Side-chain changes in a nanobody against a SecDF P1 head subdomain protein

The target is a SecDF P1 head subdomain-containing protein from Stenotrophomonas.

Target sequence: MRGYLLVVMMLTCAALAGCAETRQAVGLSAEPAGAPPLAQARILMREVDETGNPHSTPLKNRDGTPLLLKEPPLVTTADVALVALVMDATGKPMLQVQMTDAAAPRLLAATQARIGRRVAFSVGDRVLTVATIRGPFGASMQVAGLEDAGDAQRMYTEITGKAL

Starting nanobody (VHH), numbered sequentially like the target: QWQLVESGGGLVQAGGSLRLSCTASGRSLSTYNVGWYRQTAGNEREWVAYIFVSGRAFYADSVKGRFTISRDNAKNTVYLQMNSLKPEDTAVYYCAAFNARPPIHLDSDYYDSWGQGTPVTVSS

Backbone model:
């Protein structure tokens, strides 16, 4: 099984190797943990503009350098059904993002058409991660870029309005 | 293998100006995005300025309004004009080139290259 979506950033997980510590999040059952995002949460996934087209939206990458993002987004908050916190194989927190049934096939087609291109995931103006699409995904993704448990709790609360 | 060479560094008094150059040999910079970075001893490399192949330019907050990045594709060179220099601008300055990706099926051409650095000292 190729698990190239979320461990590298966007694994689709019914059950991925190296995810023993995240098996409960990856579908040992239907995804029971998680909450829907607040409507005002600004979850976005956008293709990176590598050339600097004038109308691409700038954000600061994690290292402070400019990142230019193509519009329209591939994913917005309205496309997201549930968000949960999970751990990667090294114990670092990630967001598990589950798409709505309506959005999943569209995202699958969009990512299939963009294999080899970079995408960025952001919440508000914060870029969590930038990754290369290595294969198609649509139903769910895992997003890195959280520093520690406290950062993860703050991000989860910002997105969902809930405490862990 | 191609190379980037920085030049134009030196000693300058506070308030002065320098122009750094980043010149490529072996390949054309016209398809590359170029960044300037700086590093002081014992610290991580800090981003300074970035120019896309389109000419769209961006700056770190600490240098915005004082530094200007530009490109001259005919000379295969990217410049960093540094005005109103301060002692805290003292560092070794590096340029780096990042391929502004060709068609999606050519992942093997995506490549970073760094120069060797040019020291800048700003005396108070």
């Amino acid at each position: 099984m190729r698990g190239y979506l979320l461990v590298v950033m966007m694994l689709t997980c019914a059950a991925l190797a190296g995810c023993a510590e995240t098996r409960q999040a990856v579908g040992l059952s239907a995804e029971p943990a998680g909450a829907p995002p607040l409507a005002q949460a600004r979850i976005l996934m956008r293709e990176v503009d590598e050339t600097g087209n004038p109308h691409s939206t700038p954000l600061k990458n994690r290292d402070g350098t400019p990142l230019l993002l193509k519009e329209p987004p591939l994913v917005t908050t309205a496309d997201v059904a549930l968000v949960a916190l999970v751990m990667d194989a090294t114990g670092k927190p990630m967001l598990q993002v589950q798409m709505t049934d309506a959005a999943a096939p569209r995202l699958l087609a969009a990512t299939q058409a963009r294999i080899g291109r970079r995408v960025a995931f952001s919440v508000g103006d914060r870029v969590l991660t930038v990754a290369t699409i290595r294969g198609p995904f649509g139903a769910s993704m895992q997003v890195a870029g959280l520093e520690d448990a406290g950062d993860a709790q703050r991000m989860y609360t910002e997105i969902t309005g809930k405490a862990l | 293998q191609w190379q980037l060479v920085e030049s134009g560094g030196g000693l300058v008094q506070a308030g002065g100006s320098l122009r750094l150059s980043c010149t490529a040999s072996g390949r054309s910079l016209s398809t590359y995005n170029v960044g300037w970075y700086r590093q002081t001893a014992g610290n991580e490399r800090e981003w300074v300025a970035y120019i896309f192949v389109s000419g769209r330019a961006f700056y770190a907050d600490s240098v915005k309004g004082r530094f200007t990045i530009s490109r001259d594709n005919a000379k295969n060179t990217v410049y960093l004009q540094m005005n109103s220099l301060k002692p805290e601008d003292t560092a070794v300055y590096y340029c780096a080139a990042f391929n502004a990706r060709p068609p999606i099926h050519l992942d093997s051409d995506y490549y970073d290259s760094w120069g060797q650095g040019t020291p800048v000292t700003v005396s108070s």

All structures and effects on binding described here are computed by a structure prediction model, and none is measured at the bench.

1. Y50V+F52Y, both in the binder's CDR2, lowers predicted affinity relative to the starting design, which remains the baseline. In that design, Y50 rests against target P66, and F52 against target T51, G52 and L68. The variant cannot be placed reliably, so its contacts are unknown. Aromatic rings stack well on proline, and valine may be too short to cover P66, but the hydroxyl added at binder position 52 could also contribute.

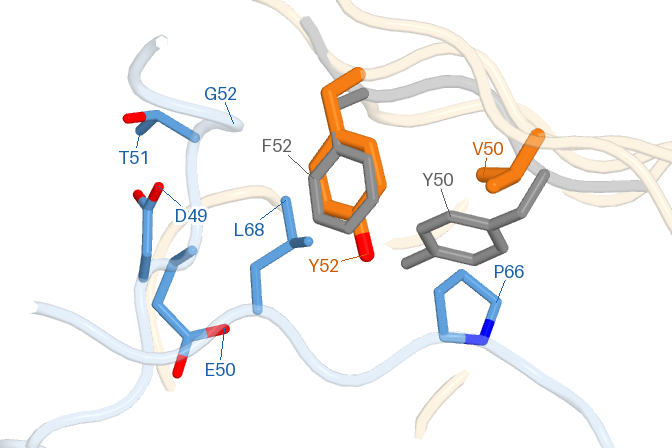
Y50V+F52Y near target T51, G52, P66 and L68, with old side chains gray, new ones orange and target residues blue. Throughout, dashed lines are the polar contacts of just the one model drawn; the discussion ignores those that don't recur across predictions.

2. With V53Y+S54F in CDR2, predicted affinity falls sharply. Baseline V53 touches target T51, while S54 sits against target G52 and hydrogen-bonds to the backbone of both target residues. The model finds no convincing arrangement for the variant. Where the chains approach this closely there is probably little room for large rings, though the pair does not show which is less tolerated.

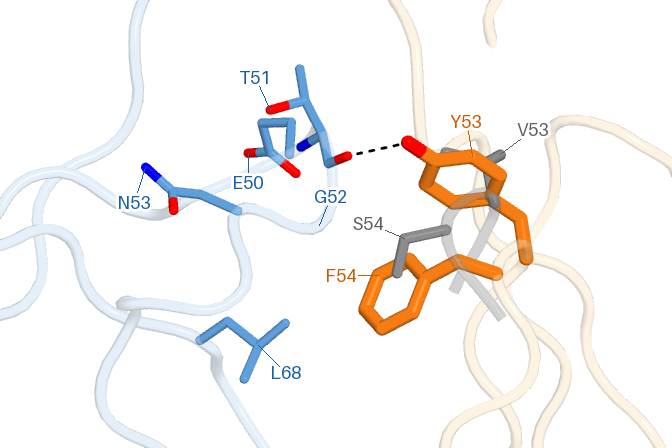
V53Y+S54F beside target E50, T51, G52 and N53.

3. The CDR3 variant R101G+I104V is predicted to bind more weakly. In the baseline, R101 only grazes target E50, and I104 is just within reach of target I115. Such marginal contacts explain little, and the variant's position on the target is uncertain. Glycine may make the loop more flexible, but its effect is not separated from that of the valine.

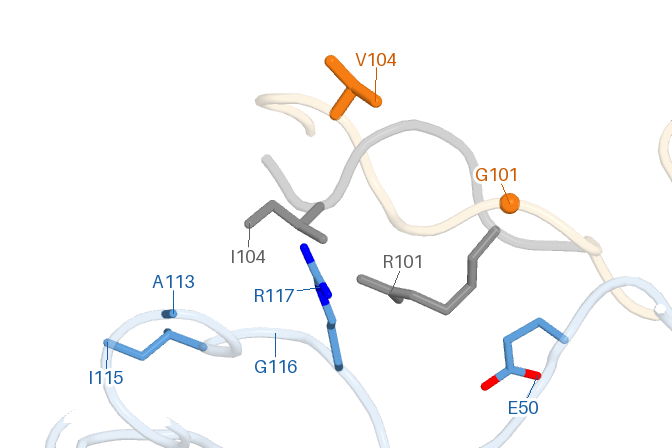
R101G+I104V overlaid on the starting complex, near target E50, I115 and G116.

4. For F98K+I104V, also in CDR3, predicted affinity is much higher, and both mutations enter the baseline. F98 has no consistent partner, whereas K98 lies near target R118, a pairing of positive charges that would ordinarily be unfavorable. V104 gives up the faint contact with target I115. These contacts do not explain the gain. The binder shifts on the target, so the benefit may come from how it sits as a whole, and neither mutation can be credited alone.

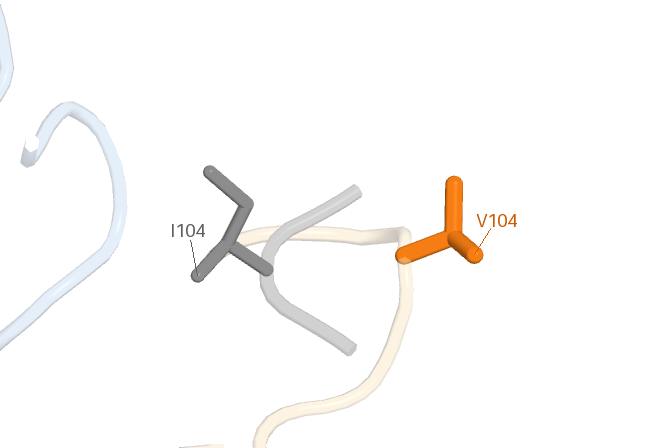
I104V in superimposed binders, with no target residue near enough to draw.

5. Y110I in CDR3 raises predicted affinity and is carried forward. Neither the tyrosine nor the isoleucine keeps a contact with the target, so no direct interaction accounts for the result. One possibility is that the smaller, branched side chain helps the loop settle into a suitable shape.

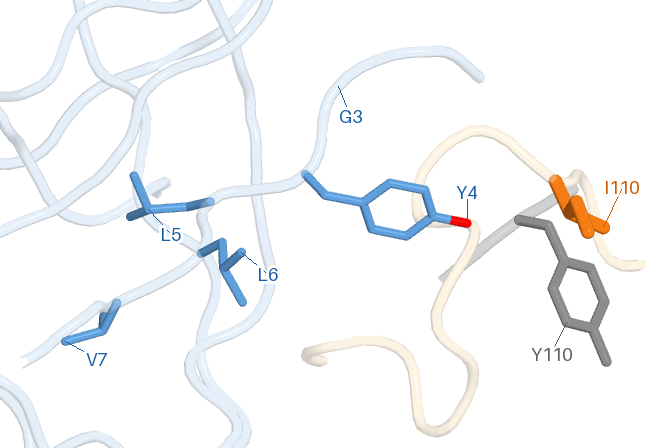
Y110I with target residues G3 to V7.

6. Combining CDR2 and CDR3 mutations in F52T+S108Y makes predicted affinity fall steeply. Baseline F52 spans target T51, G52, P66 and L68, while S108 merely brushes target R118. No dependable complex emerges for the variant. Small, polar threonine is unlikely to cover the surface that a phenyl ring does, although the added bulk of Y108 may carry its own cost.

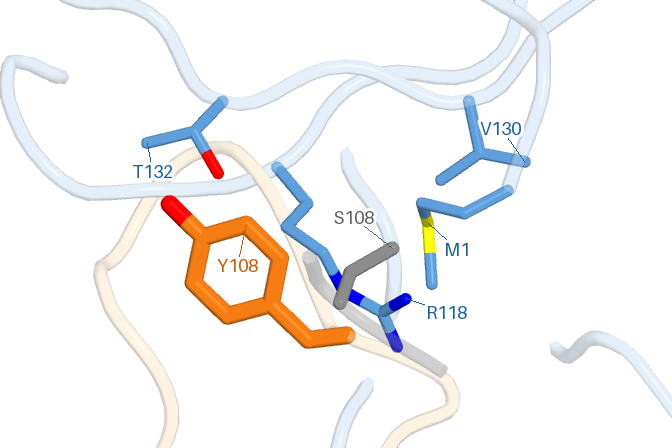
S108Y overlaid on the baseline complex, near target R118, V130 and T132.

7. F52V+R56K, within CDR2, is predicted to bind far more weakly. Baseline R56 lies along target G52, P54 and L68 and hydrogen-bonds to the backbone of target N53 and S56; F52 shares the G52 and L68 surface. The variant's placement is too uncertain to read. Lysine keeps the charge but lacks arginine's flat, donor-rich guanidinium group, and valine has less reach than phenylalanine, so either could weaken this patch.

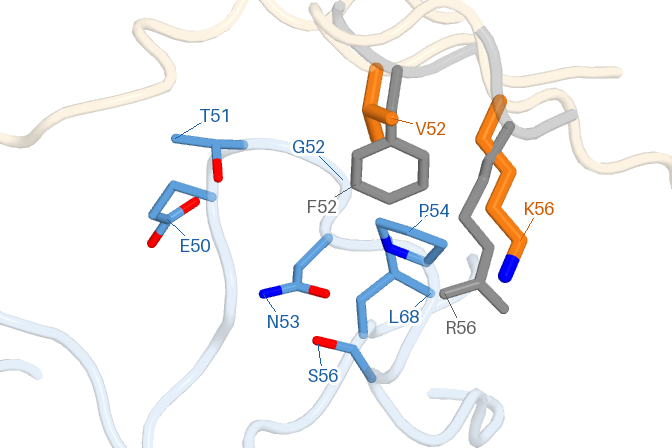
F52V+R56K among target T51, G52, N53, P54, S56 and L68.

8. With S54D+P102T, predicted affinity is much lower. The CDR2 mutation replaces the serine that bonds to the backbone of target T51 and G52, and the CDR3 mutation removes a proline lightly touching target E50 and G116. The model cannot position the variant with confidence. The serine's closer involvement makes it the likelier cause, though losing proline could also loosen the loop.

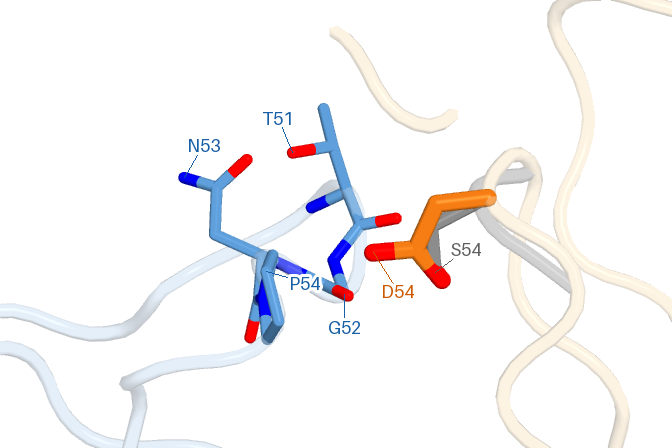
S54D overlaid on the baseline complex, beside target T51 to P54.

9. D107Y+D109Y exchanges acidic CDR3 residues for aromatic ones, and predicted affinity falls. Beforehand, D107 has no regular partner and D109 just reaches target R118. Afterwards, Y107 leans on target Y4 and Y109 on target D63. New contacts therefore need not improve a design. The lost negative charge plausibly suits the neighborhood of target R118 better than the rings do.

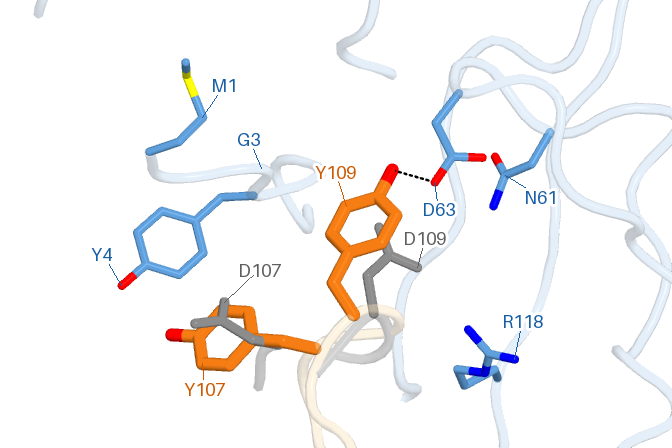
D107Y+D109Y with target Y4, D63 and R118.

10. S54G+S108F brings a large fall in predicted affinity. In CDR2, G54 keeps the backbone-to-backbone hydrogen bond with target T51 but loses the serine's other bonding and its fit against target G52. In CDR3, F108 loses the slight contact with target R118 and gains no lasting replacement. This suggests that smallness alone is insufficient at binder position 54, with the caveat that F108 may share the blame.

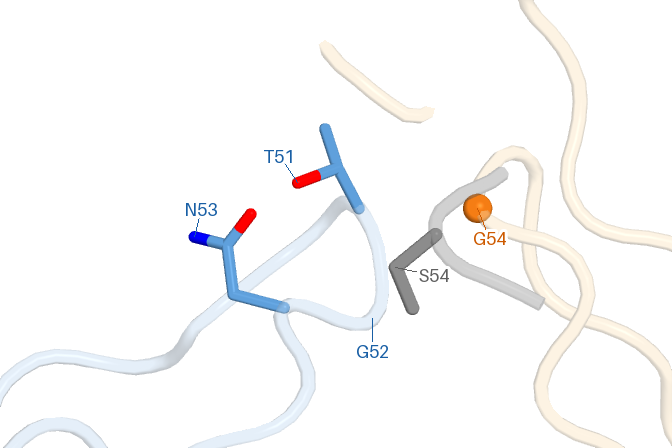
S54G next to target T51, G52 and N53.

11. S28T, in CDR1, leaves predicted affinity essentially unchanged, and the baseline keeps its serine. Neither residue engages the target consistently. Threonine retains the hydroxyl and adds a methyl group, a modest change that appears to matter little outside the contact surface.

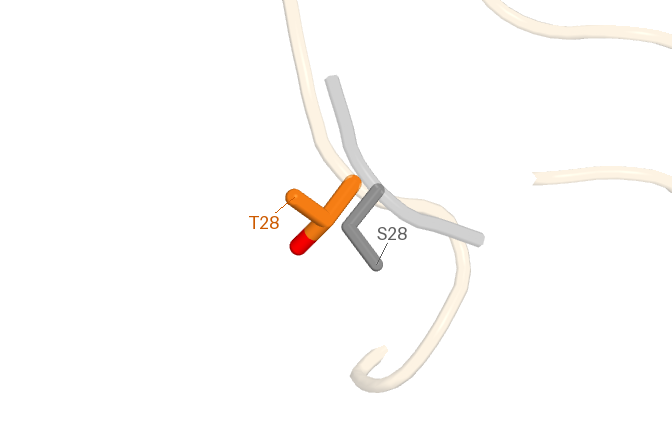
S28T, with no target residue close enough to show.

12. After P102E in CDR3, predicted affinity is about the same, and the mutation is not kept. The proline's glancing contacts with target E50 and G116 disappear, and glutamate finds no stable partner. Proline thus seems dispensable here, which points further toward S54D as the problem in variant 8.

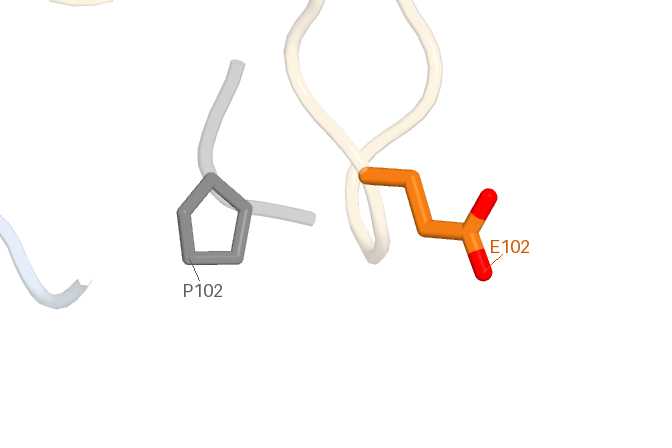
P102E in superimposed binders, with no target residue in drawing range.

13. The variant F52Y+S108D is predicted to bind more weakly. In CDR2, Y52 still covers target T51, G52 and L68, but trades target P66 for E50. In CDR3, D108 hydrogen-bonds to target T132 in place of the serine's light touch on target R118. Both variants containing F52Y lose ground, consistent with a hydroxyl being unwelcome on this partly nonpolar patch, but neither tests it alone.

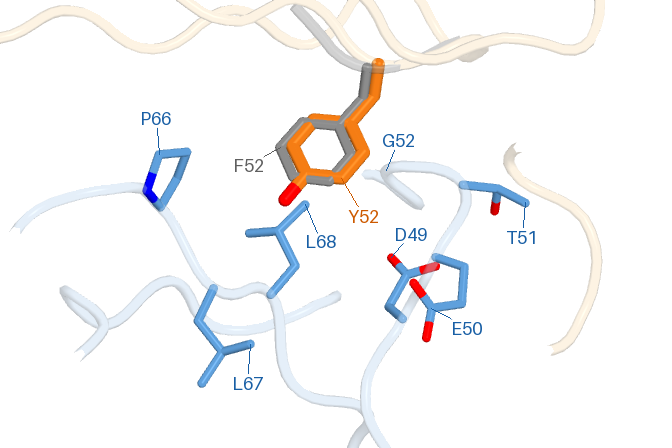
F52Y with target E50, T51, G52, P66 and L68.

14. For H105L+L106D in CDR3, predicted affinity is far lower. Baseline H105 has no persistent contact, and L106 skims target T132 and R134. In the variant, L105 only just meets target R134 and D106 has no steady partner. These small differences do not account for so large a loss; altered loop shape is a possible cause.

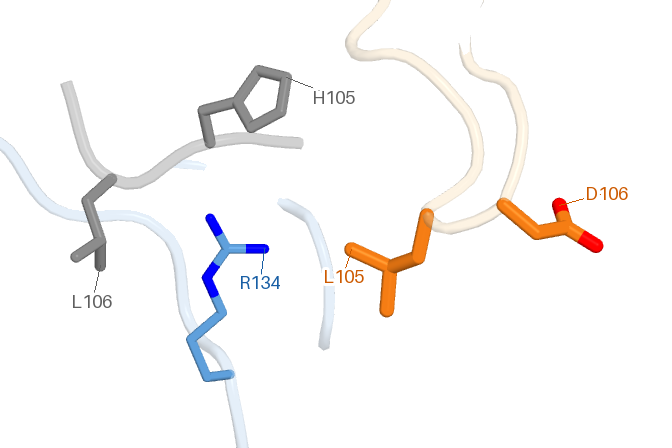
H105L+L106D in superimposed binders, near target R134.

15. With S54D alone, predicted affinity falls sharply. As in variant 8, no trustworthy complex replaces the one in which this CDR2 serine bonds to target T51 and G52, and here the aspartate is sufficient for the loss. A serine hydroxyl can donate a hydrogen bond to a backbone carbonyl. A carboxylate cannot, and is costly to strip of water, which probably makes it a poor match for this target loop.

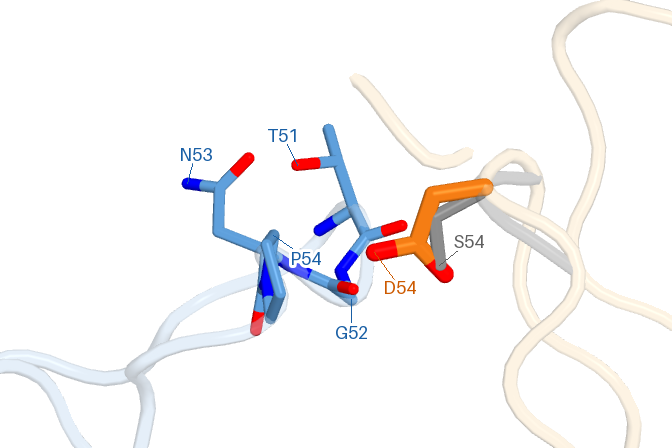
S54D superimposed on the baseline complex, with target T51, G52, N53 and P54.

16. R56E reverses a charge in CDR2, and the variant is predicted to bind much more weakly. E56 still touches target P54, but the contacts with target G52 and L68 and the hydrogen bonds to the backbone of target N53 and S56 are gone. The likely reason is that glutamate is shorter than arginine and presents acceptors where the target backbone needs donors.

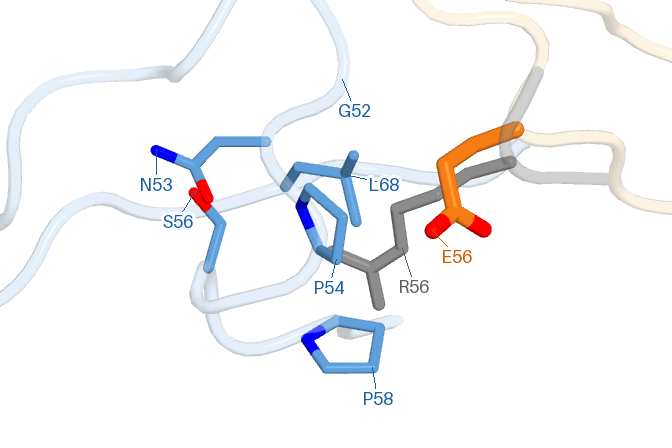
R56E with target G52, N53, P54, S56 and L68.

17. With R101Y+L106G in CDR3, predicted affinity rises, and both mutations join the baseline. R101 has no steady contact by this stage, whereas Y101 rests on target T51. G106 lightly meets target R118 and T132, where leucine skims target T132 and R134. The unmutated binder H105 now lies against target E50 and R118 and forms a backbone-to-backbone hydrogen bond with target G116. The new ring may anchor the loop and glycine may let it bend closer, but their contributions are not separated.

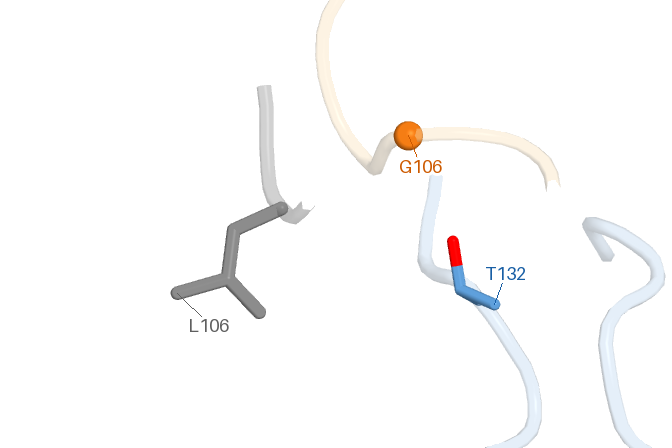
L106G in superimposed binders, beside target T132.

The best design overall is variant 17, which carries F98K+R101Y+I104V+L106G+Y110I. It is predicted to bind far more tightly than the starting design, and its interface is modelled with confidence.

Final sequence: QWQLVESGGGLVQAGGSLRLSCTASGRSLSTYNVGWYRQTAGNEREWVAYIFVSGRAFYADSVKGRFTISRDNAKNTVYLQMNSLKPEDTAVYYCAAKNAYPPVHGDSDIYDSWGQGTPVTVSS

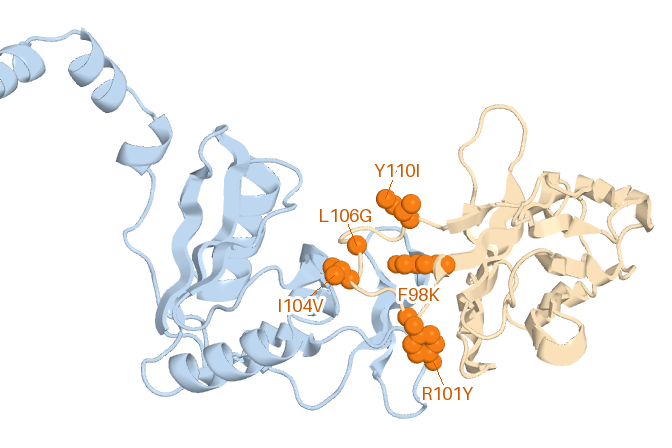
The whole final complex, with the target pale blue, the binder pale orange and the side chains of F98K+R101Y+I104V+L106G+Y110I as orange spheres.

Against this target, the predictions favor a binder whose CDR2 closely fits the target loop from E50 to S56. The clearest preferences, each backed by a single mutation, are for small, neutral serine at binder position 54 and long, donor-rich arginine at 56, both bonding to target backbone. Paired mutations also support a plain phenyl ring at 52. Nearby, binder W47, Y50 and F58 set aromatic surfaces around target P66, binder N33 bonds to the backbone of target E50, and binder D61 forms a salt bridge with target K60, although none of these is tested alone.

In CDR3, the predictions favor isoleucine at 110, K98 together with V104, and aromatic Y101 together with flexible G106. In the final model, binder H105 reaches target E50, G116, R118 and T132, while binder D107 and D109 form salt bridges with target R134 and R118 respectively, which argues for keeping both acidic. Binder positions 28 and 102 tolerate threonine and glutamate respectively. The changes most clearly disfavored are acidic residues at binder positions 54 and 56. On the less certain evidence of paired mutations, the predictions also discourage shrinking the rings at 50 and 52, adding bulk at 53 and 54, placing glycine at 54, and combining H105L with L106D.